# Minibinder design review: a Chitinophagales ATP-dependent zinc protease

Target, an ATP-dependent zinc protease from Chitinophagales (possibly one domain of it): MKKDFRHIIGRTDKVDFPELDLYNIEAKIDSGAYTSSIHCENVMAFYSQNDHYVSFTIYDKEMPITKEGKVFASKQVKNSFGQIEYRYSINTVINLFGENYIIELALTNRSSMKFPVLLGRKLLRDHFIVDVTRQNLSYREKIKKQVNAEKPYKPGTKKDRLQ

Starting binder: QELEELDRQLARHVRHYLNILRRILRDGDEDDAREAIRHFLQFFGRFLRVYRRYRLRARRRRRRRARRQ

Modelled complex:
Amino acid sequence: MKKDFRHIIGRTDKVDFPELDLYNIEAKIDSGAYTSSIHCENVMAFYSQNDHYVSFTIYDKEMPITKEGKVFASKQVKNSFGQIEYRYSINTVINLFGENYIIELALTNRSSMKFPVLLGRKLLRDHFIVDVTRQNLSYREKIKKQVNAEKPYKPGTKKDRLQ
Amino acid sequence: QELEELDRQLARHVRHYLNILRRILRDGDEDDAREAIRHFLQFFGRFLRVYRRYRLRARRRRRRRARRQ
Repeated sequence: MKKDFRHIIGRTDKVDFPELDLYNIEAKIDSGAYTSSIHCENVMAFYSQNDHYVSFTIYDKEMPITKEGKVFASKQVKNSFGQIEYRYSINTVINLFGENYIIELALTNRSSMKFPVLLGRKLLRDHFIVDVTRQNLSYREKIKKQVNAEKPYKPGTKKDRLQ
Repeated sequence: QELEELDRQLARHVRHYLNILRRILRDGDEDDAREAIRHFLQFFGRFLRVYRRYRLRARRRRRRRARRQ
């Protein structure tokens, strides 16, 4: 863990989860939360071969995509109707500024789709300094590196609406 | 196009669901299997709504092209 250098991260970004094969997911800093979260639906946990797994569905530009992870934590909570619910989290890798970080993601069913990912203090405290006046700093760096790596090939050939 | 990507995502989801169901049938019980089927039906219902919306967009684009004066 690099203590001498921390990246400056803006109030929002587009982030990657390589182990989940999810890229350019809208994310916002939520310094009021300790654990990071991802908006998803159809959260279903199950056991297989003595391990605890969770299936969940995210939306990427309205496209429903189902993913699976190993349960890292589970928490029993009571909903507004007095029913017992379980909330699950996974550990996975987030890529920011070309570097991989371990992130715990709580699997939450929230109504807001504008920023499906909320980045909490658990990720931020040791790795990033937040500049609330800036946006997409990691994404802009990623795009700049991709453009530089692709300079030998024909300019102007690009696809709109890449997934 | 978007419809082609939806078709690919449908195929991935079906494979994902079948894999989960086989694991539950091997290691779980009937309640786990019923819950998994319920989740699949809920997902499929939502997926159909997305599919219908994209089909309507594609039909409007074809009508606009055919309507040249």

All structures and effects described here come from computed predictions, and none has been measured.

Mutant 1 is R23P+A36G. In the binder's first helix, R23 lies against target F46 and forms a salt bridge with target E68; in the second, A36 touches target M44. The pair is computed to be strongly unfavorable, and the starting sequence remains the working design. No reliable pose emerges. Proline and glycine both tend to destabilize helices, so either could be responsible.

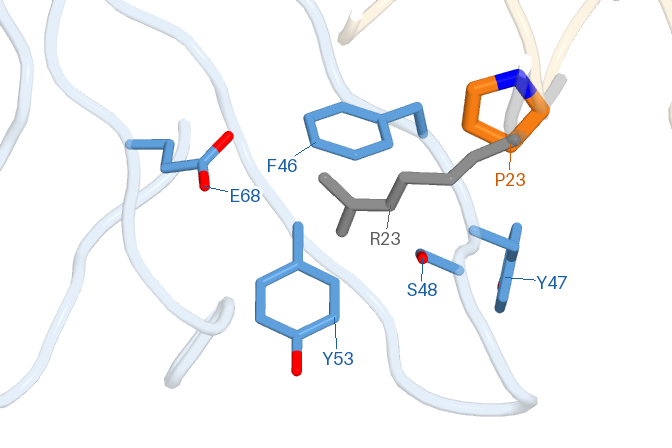
R23P near target F46, S48 and E68, with the old side chain gray, the new one orange and target residues blue, as in all the close-ups. Each close-up shows one of several predicted models, with close polar atoms joined by dashes; only those that persist from model to model count as bonds in the text.

Mutant 2, F43M+F47L, changes second-helix aromatics that rest on target P64, with F43 also reaching target T57. By the model, it is about as likely to bind, and it is set aside. M43 keeps only T57, L47 keeps P64, and binder Y54 picks up target M63. This patch seems to accept aliphatic side chains as well as rings.

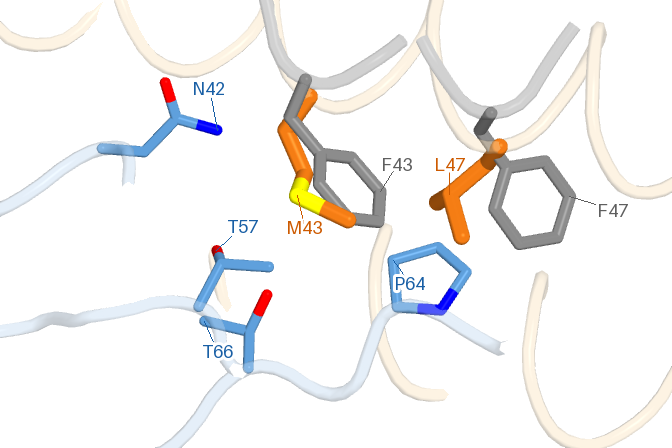
F43M+F47L with target N42, T57, P64 and T66.

Mutant 3 is H39N, at a second-helix histidine that sits against target N42 and M44. The change is computed to be neutral and is not kept. Asparagine holds both contacts and adds a hydrogen bond to the target N42 backbone, perhaps merely trading one polar partner for another of similar worth.

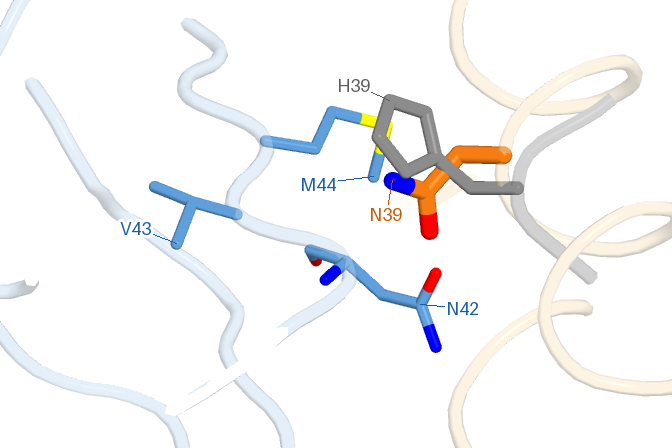
H39N with target N42, V43 and M44.

Mutant 4, A36L, enlarges the binder alanine that touches target M44. The model makes it less likely to bind, so A36 stays. With no dependable pose, there are no contacts to explain the loss, though leucine's particular shape may fit poorly here.

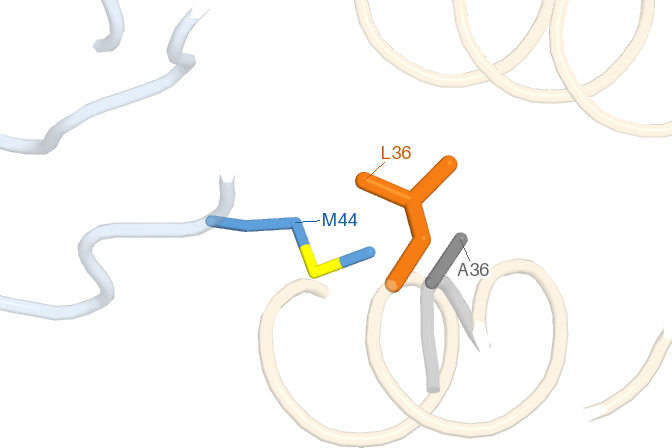
A36L with target M44.

Mutant 5 is Q42N+Y54V, both in the second helix. Binder Q42 only grazes target N42, and Y54 only grazes target K61 and E62. The pair is computed to be favorable and becomes the working design. The binder's new N42 hydrogen-bonds to the target's N42, while V54 has no lasting contact. The shorter amide may be better placed to reach that loop, but the two mutations cannot be separated.

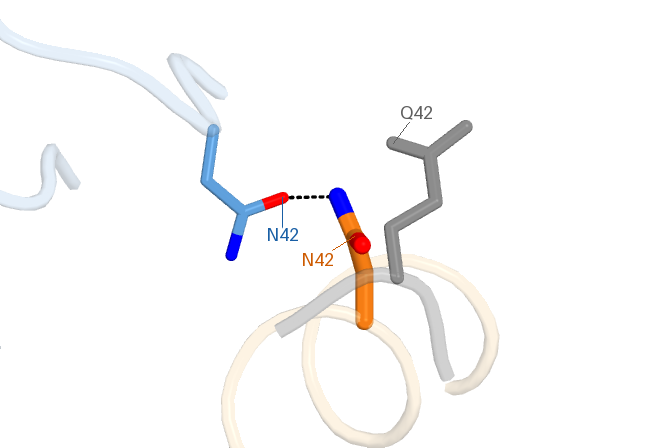
Binder Q42N with target N42.

Mutant 6 is H13Q+R46M. H13, in the first helix, lies against target I65 and T66; R46, in the second, forms a salt bridge with target E41. This mutant is more likely to bind, by the model, and both mutations are carried forward. Q13 keeps the packing and adds hydrogen bonds to the side chain and backbone of T66. M46 gives up the salt bridge but spreads across target E41, T57, Y59 and P64. Either the new hydrogen bonds or the wider nonpolar coverage could account for the gain.

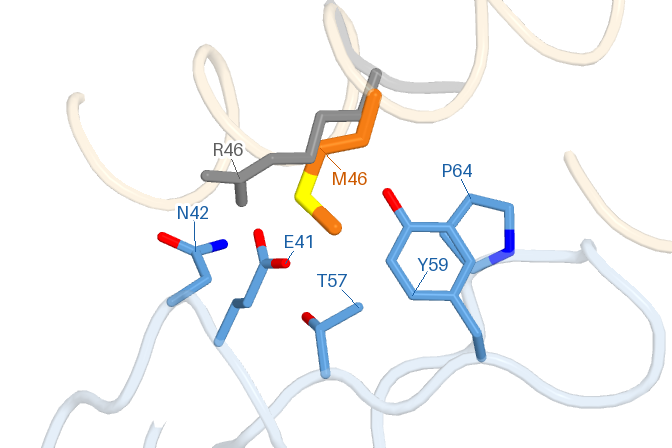
R46M with target E41, T57, Y59 and P64.

Mutant 7, D27L, replaces a binder aspartate at the far end of the first helix that hydrogen-bonds to target S48 and the Q49 backbone. The computed effect is negligible, and D27 is retained. L27 settles against target Y47 and binder R23 gains a hydrogen bond to S48, while binder F43 loses target T57. These exchanges may roughly cancel.

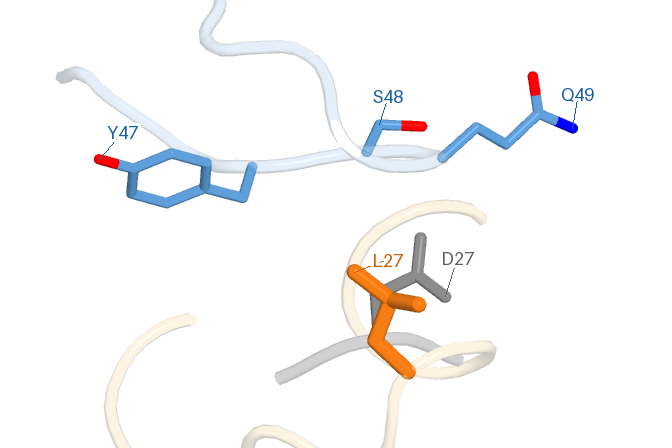
D27L with target Y47, S48 and Q49.

Mutant 8 is R23W. The binder arginine rests on target F46 and S48 and pairs with target E68. By the model, the mutant is far less likely to bind, and it is dropped. Tryptophan still covers F46 and S48 but cannot form the salt bridge. Binder H16 gains E68, while binder Q13, F43 and V50 lose target I65, T57 and M63, respectively. The charge pair probably matters, and the bulky ring may also shift the helices.

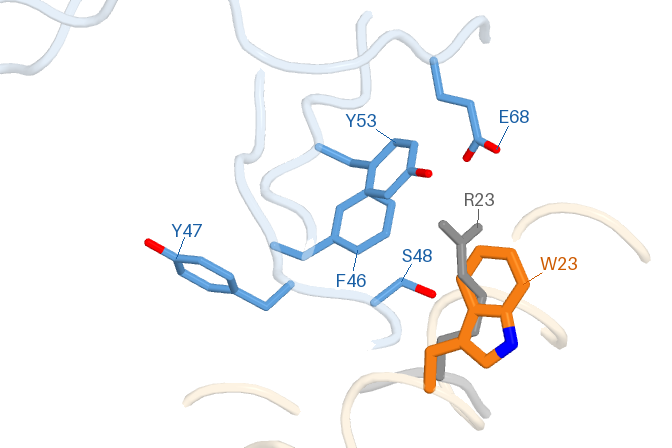
R23W with target F46, S48, Y53 and E68.

Mutant 9, R26Y, alters a first-helix arginine that only brushes target S48 and Q49 in the working design. The substitution is computed to make little difference and is left out. Y26 finds no stable partner, which suggests that this position is peripheral.

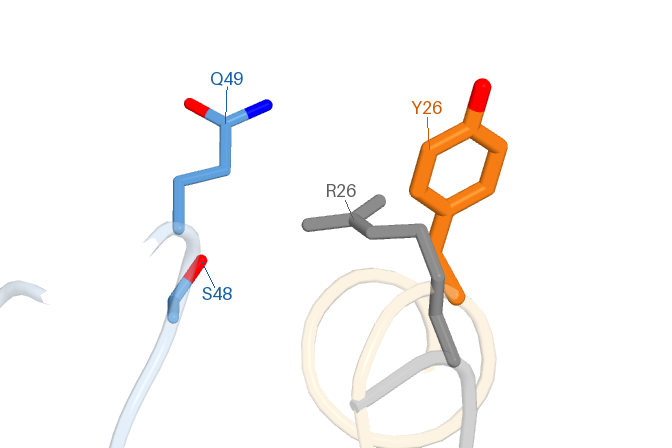
R26Y with target S48 and Q49.

Mutant 10 is I20K, where the first-helix isoleucine lies against target F46. It is computed to be strongly unfavorable, and I20 stays. Lysine still touches F46 and adds a hydrogen bond to target S55, but binder Q13 loses target I65 and V50 loses target M63. Placing a charge in a nonpolar contact likely costs more than the hydrogen bond returns.

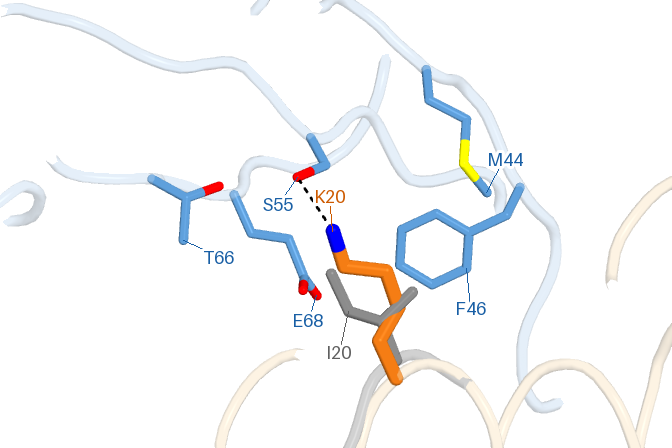
I20K with target M44, F46, S55 and E68.

Mutant 11, H16F+Y17L, changes first-helix neighbors that both touch target T66. Y17 also hydrogen-bonds to target N42 and T66. The model finds this mutant much less likely to bind, and neither mutation is kept. It yields no trustworthy pose. Losing the tyrosine hydroxyl is a plausible cause, as is crowding by phenylalanine.

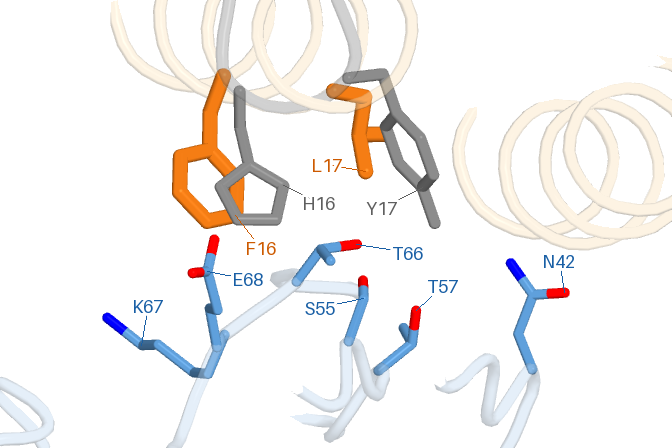
H16F+Y17L laid onto the earlier design's pose, with target N42, T66, K67 and E68.

Mutant 12 is L6M+D32N. Binder L6, early in the first helix, touches target M63, and D32, in the second, has no regular partner. The combination is computed to be favorable and becomes the working design. M6 stays on M63, and N32 just reaches target A45, F46 and Y47. Binder R57 gains a salt bridge to target E62, while D27 loses its hydrogen bond to target S48 and V50 loses M63. These mixed changes do not clearly explain the improvement.

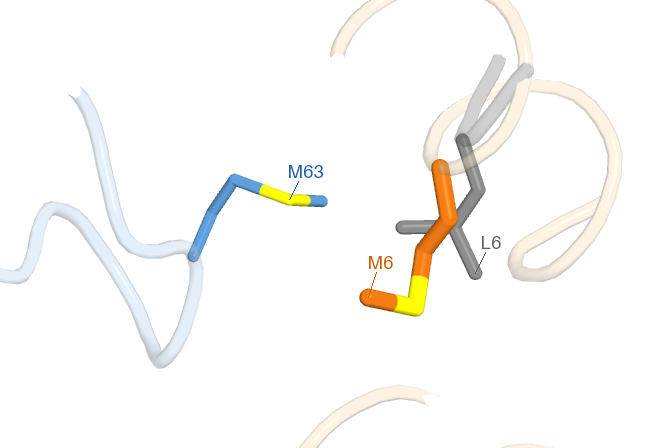
L6M with target M63.

Mutant 13, R23Q+R26A, replaces the binder arginine that meets target F46 and E68, along with the one that now hydrogen-bonds to target S48. The result is far less likely to bind, by the model, and both arginines stay. Q23 turns to S48, leaving F46 and E68, and A26 has no steady contact. Binder H39 also rearranges against target N42 and V43. Since R26Y was tolerated and every mutant lacking R23 has fared badly, R23Q is the likelier cause.

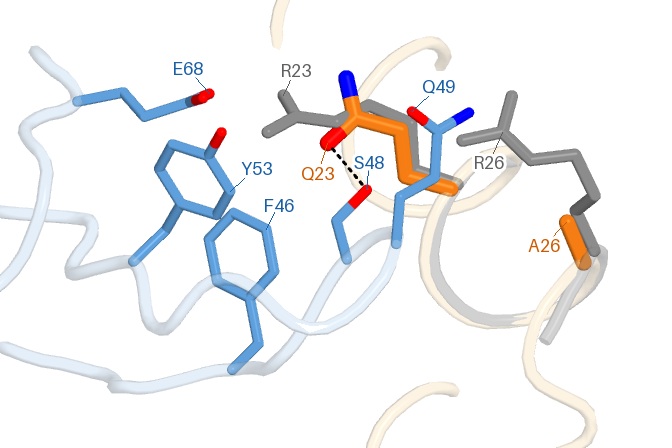
R23Q+R26A with target F46, S48, Q49 and E68.

Mutant 14 is H16L, at the binder histidine now lying against target T66 and E68. The model rates it more likely to bind, and it joins the working design. L16 keeps only T66, so the gain does not come from added contacts. Leucine may suit the threonine's methyl group better, and it also favors a helix. Histidine is evidently dispensable here, which points to Y17L or the phenylalanine ring as the trouble in mutant 11.

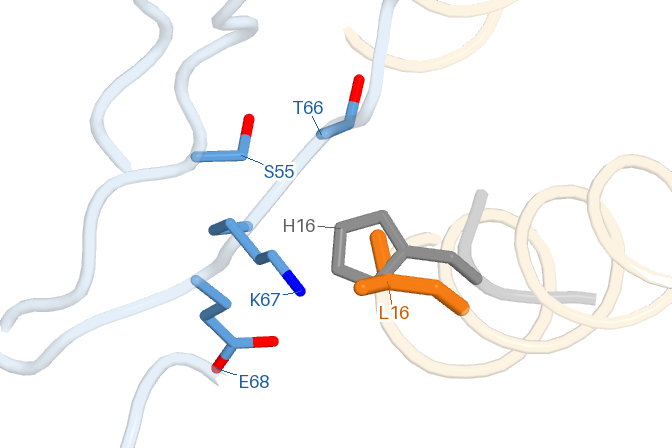
H16L with target S55, T66, K67 and E68.

Mutant 15, A36I+Q69D, changes the binder alanine on target M44 and the C-terminal glutamine, which has no steady contact. The pair is computed to be neutral and is not adopted. I36 stays on M44, and D69 remains free. Binder N32 gains target M44 and the A45 backbone, and L16 gains target K67. In exchange, binder Q9 loses target I65, while Y17 and H39 lose hydrogen bonds to target N42 and V43, respectively. Isoleucine is accommodated here, so size alone probably does not explain A36L.

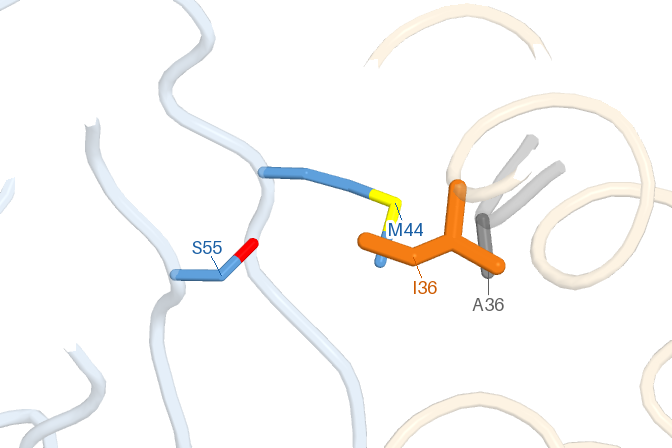
A36I with target M44 and S55.

Mutant 16 is I20R+N42F. Binder I20 touches target F46, and binder N42 hydrogen-bonds to target N42. The computed effect is strongly unfavorable, and the working design stands. R20 reaches target S55 and forms a salt bridge with E68, but binder positions 20, 23 and 24 all lose F46. F42 touches target N42 without a hydrogen bond, and binder Y17 loses its bond there too, although H39 gains some. The echo of I20K suggests that a charge at position 20 disrupts the nonpolar cluster, but N42F may share the blame.

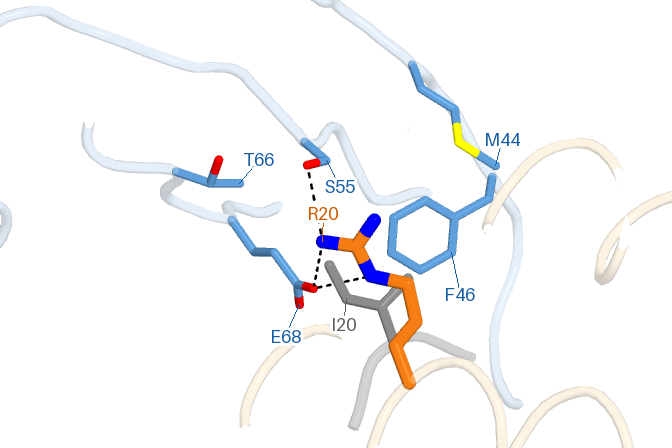
I20R with target F46, S55 and E68.

Mutant 17 is E5K+H39N. Binder E5 has no consistent partner, while H39 lies against target N42 and M44 and hydrogen-bonds to N42 and the V43 backbone. By the model, the chance of binding is essentially unchanged, and the mutant is set aside. K5 stays free. N39 keeps M44 and concentrates its hydrogen bonds on target N42, while binder Y17 loses its bond to that residue. As in mutant 3, asparagine seems an even substitute.

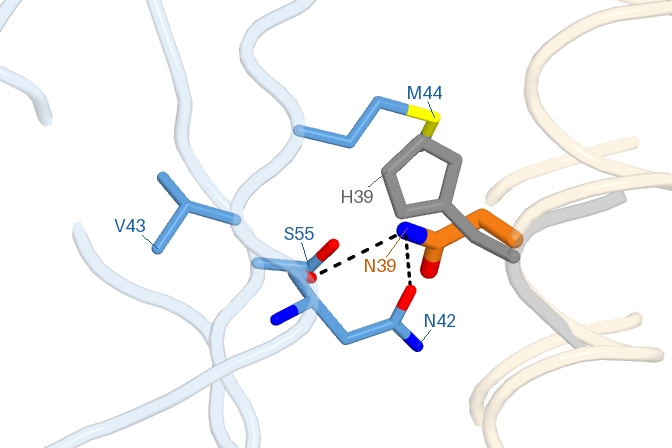
H39N with target N42, V43, M44 and S55.

Mutant 18, A36I+A58E, pairs the binder alanine on target M44 with a second-helix alanine that has no stable contact. It is computed to be neither favorable nor unfavorable and is not kept. I36 touches M44, E58 finds no partner, and the gains and losses elsewhere repeat those of mutant 15. That pattern therefore probably comes from A36I, the mutation they share.

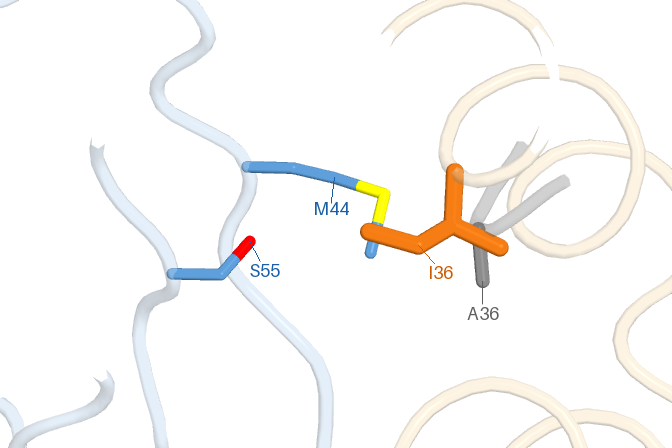
A36I with target M44 and S55.

The best design overall is mutant 14, which carries L6M+H13Q+H16L+D32N+Q42N+R46M+Y54V. By the model, it is far more likely to bind than the starting sequence, and its interface is predicted with confidence.

Final binder: QELEEMDRQLARQVRLYLNILRRILRDGDEDNAREAIRHFLNFFGMFLRVYRRVRLRARRRRRRRARRQ

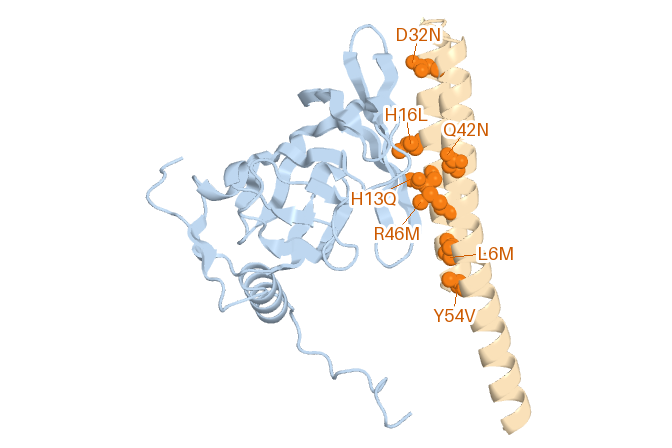
The whole final complex, with the target pale blue, the binder pale orange and side chains that differ from the start as orange spheres.

The predictions favor a binder that lays two helices across the target's strands, with nonpolar patches bordered by polar partners. The clearest preferences lie around target F46 and E68. Binder I20 and I24 cover the ring, and R23 both touches it and pairs with the glutamate. At target T66, the favored arrangement is leucine at binder position 16, with Q13 and Y17 supplying hydrogen bonds, although Y17 was never changed alone.

Target T57, Y59, M63 and P64 suit nonpolar side chains, supplied by binder M6, F43, M46, F47 and V50, with some freedom at positions 43 and 47. Target N42 suits neutral hydrogen-bonding partners: tyrosine at binder position 17, histidine or asparagine at 39, and asparagine at 42. Alanine or isoleucine at binder position 36 serves against target M44, and binder R53 pairs with target E62 at the edge. The favorable mutations at 6, 13, 32, 42, 46 and 54 arrived in pairs, so their individual value is uncertain.

The predictions argue against a positive charge at binder position 20, loss of R23, leucine at 36, the H16F+Y17L combination and, probably, helix-breaking residues in the interface. Binder positions 5, 26, 27, 58 and 69 appear tolerant of the substitutions tried. An added hydrogen bond or salt bridge is not enough in itself, particularly when it displaces the packing on target F46.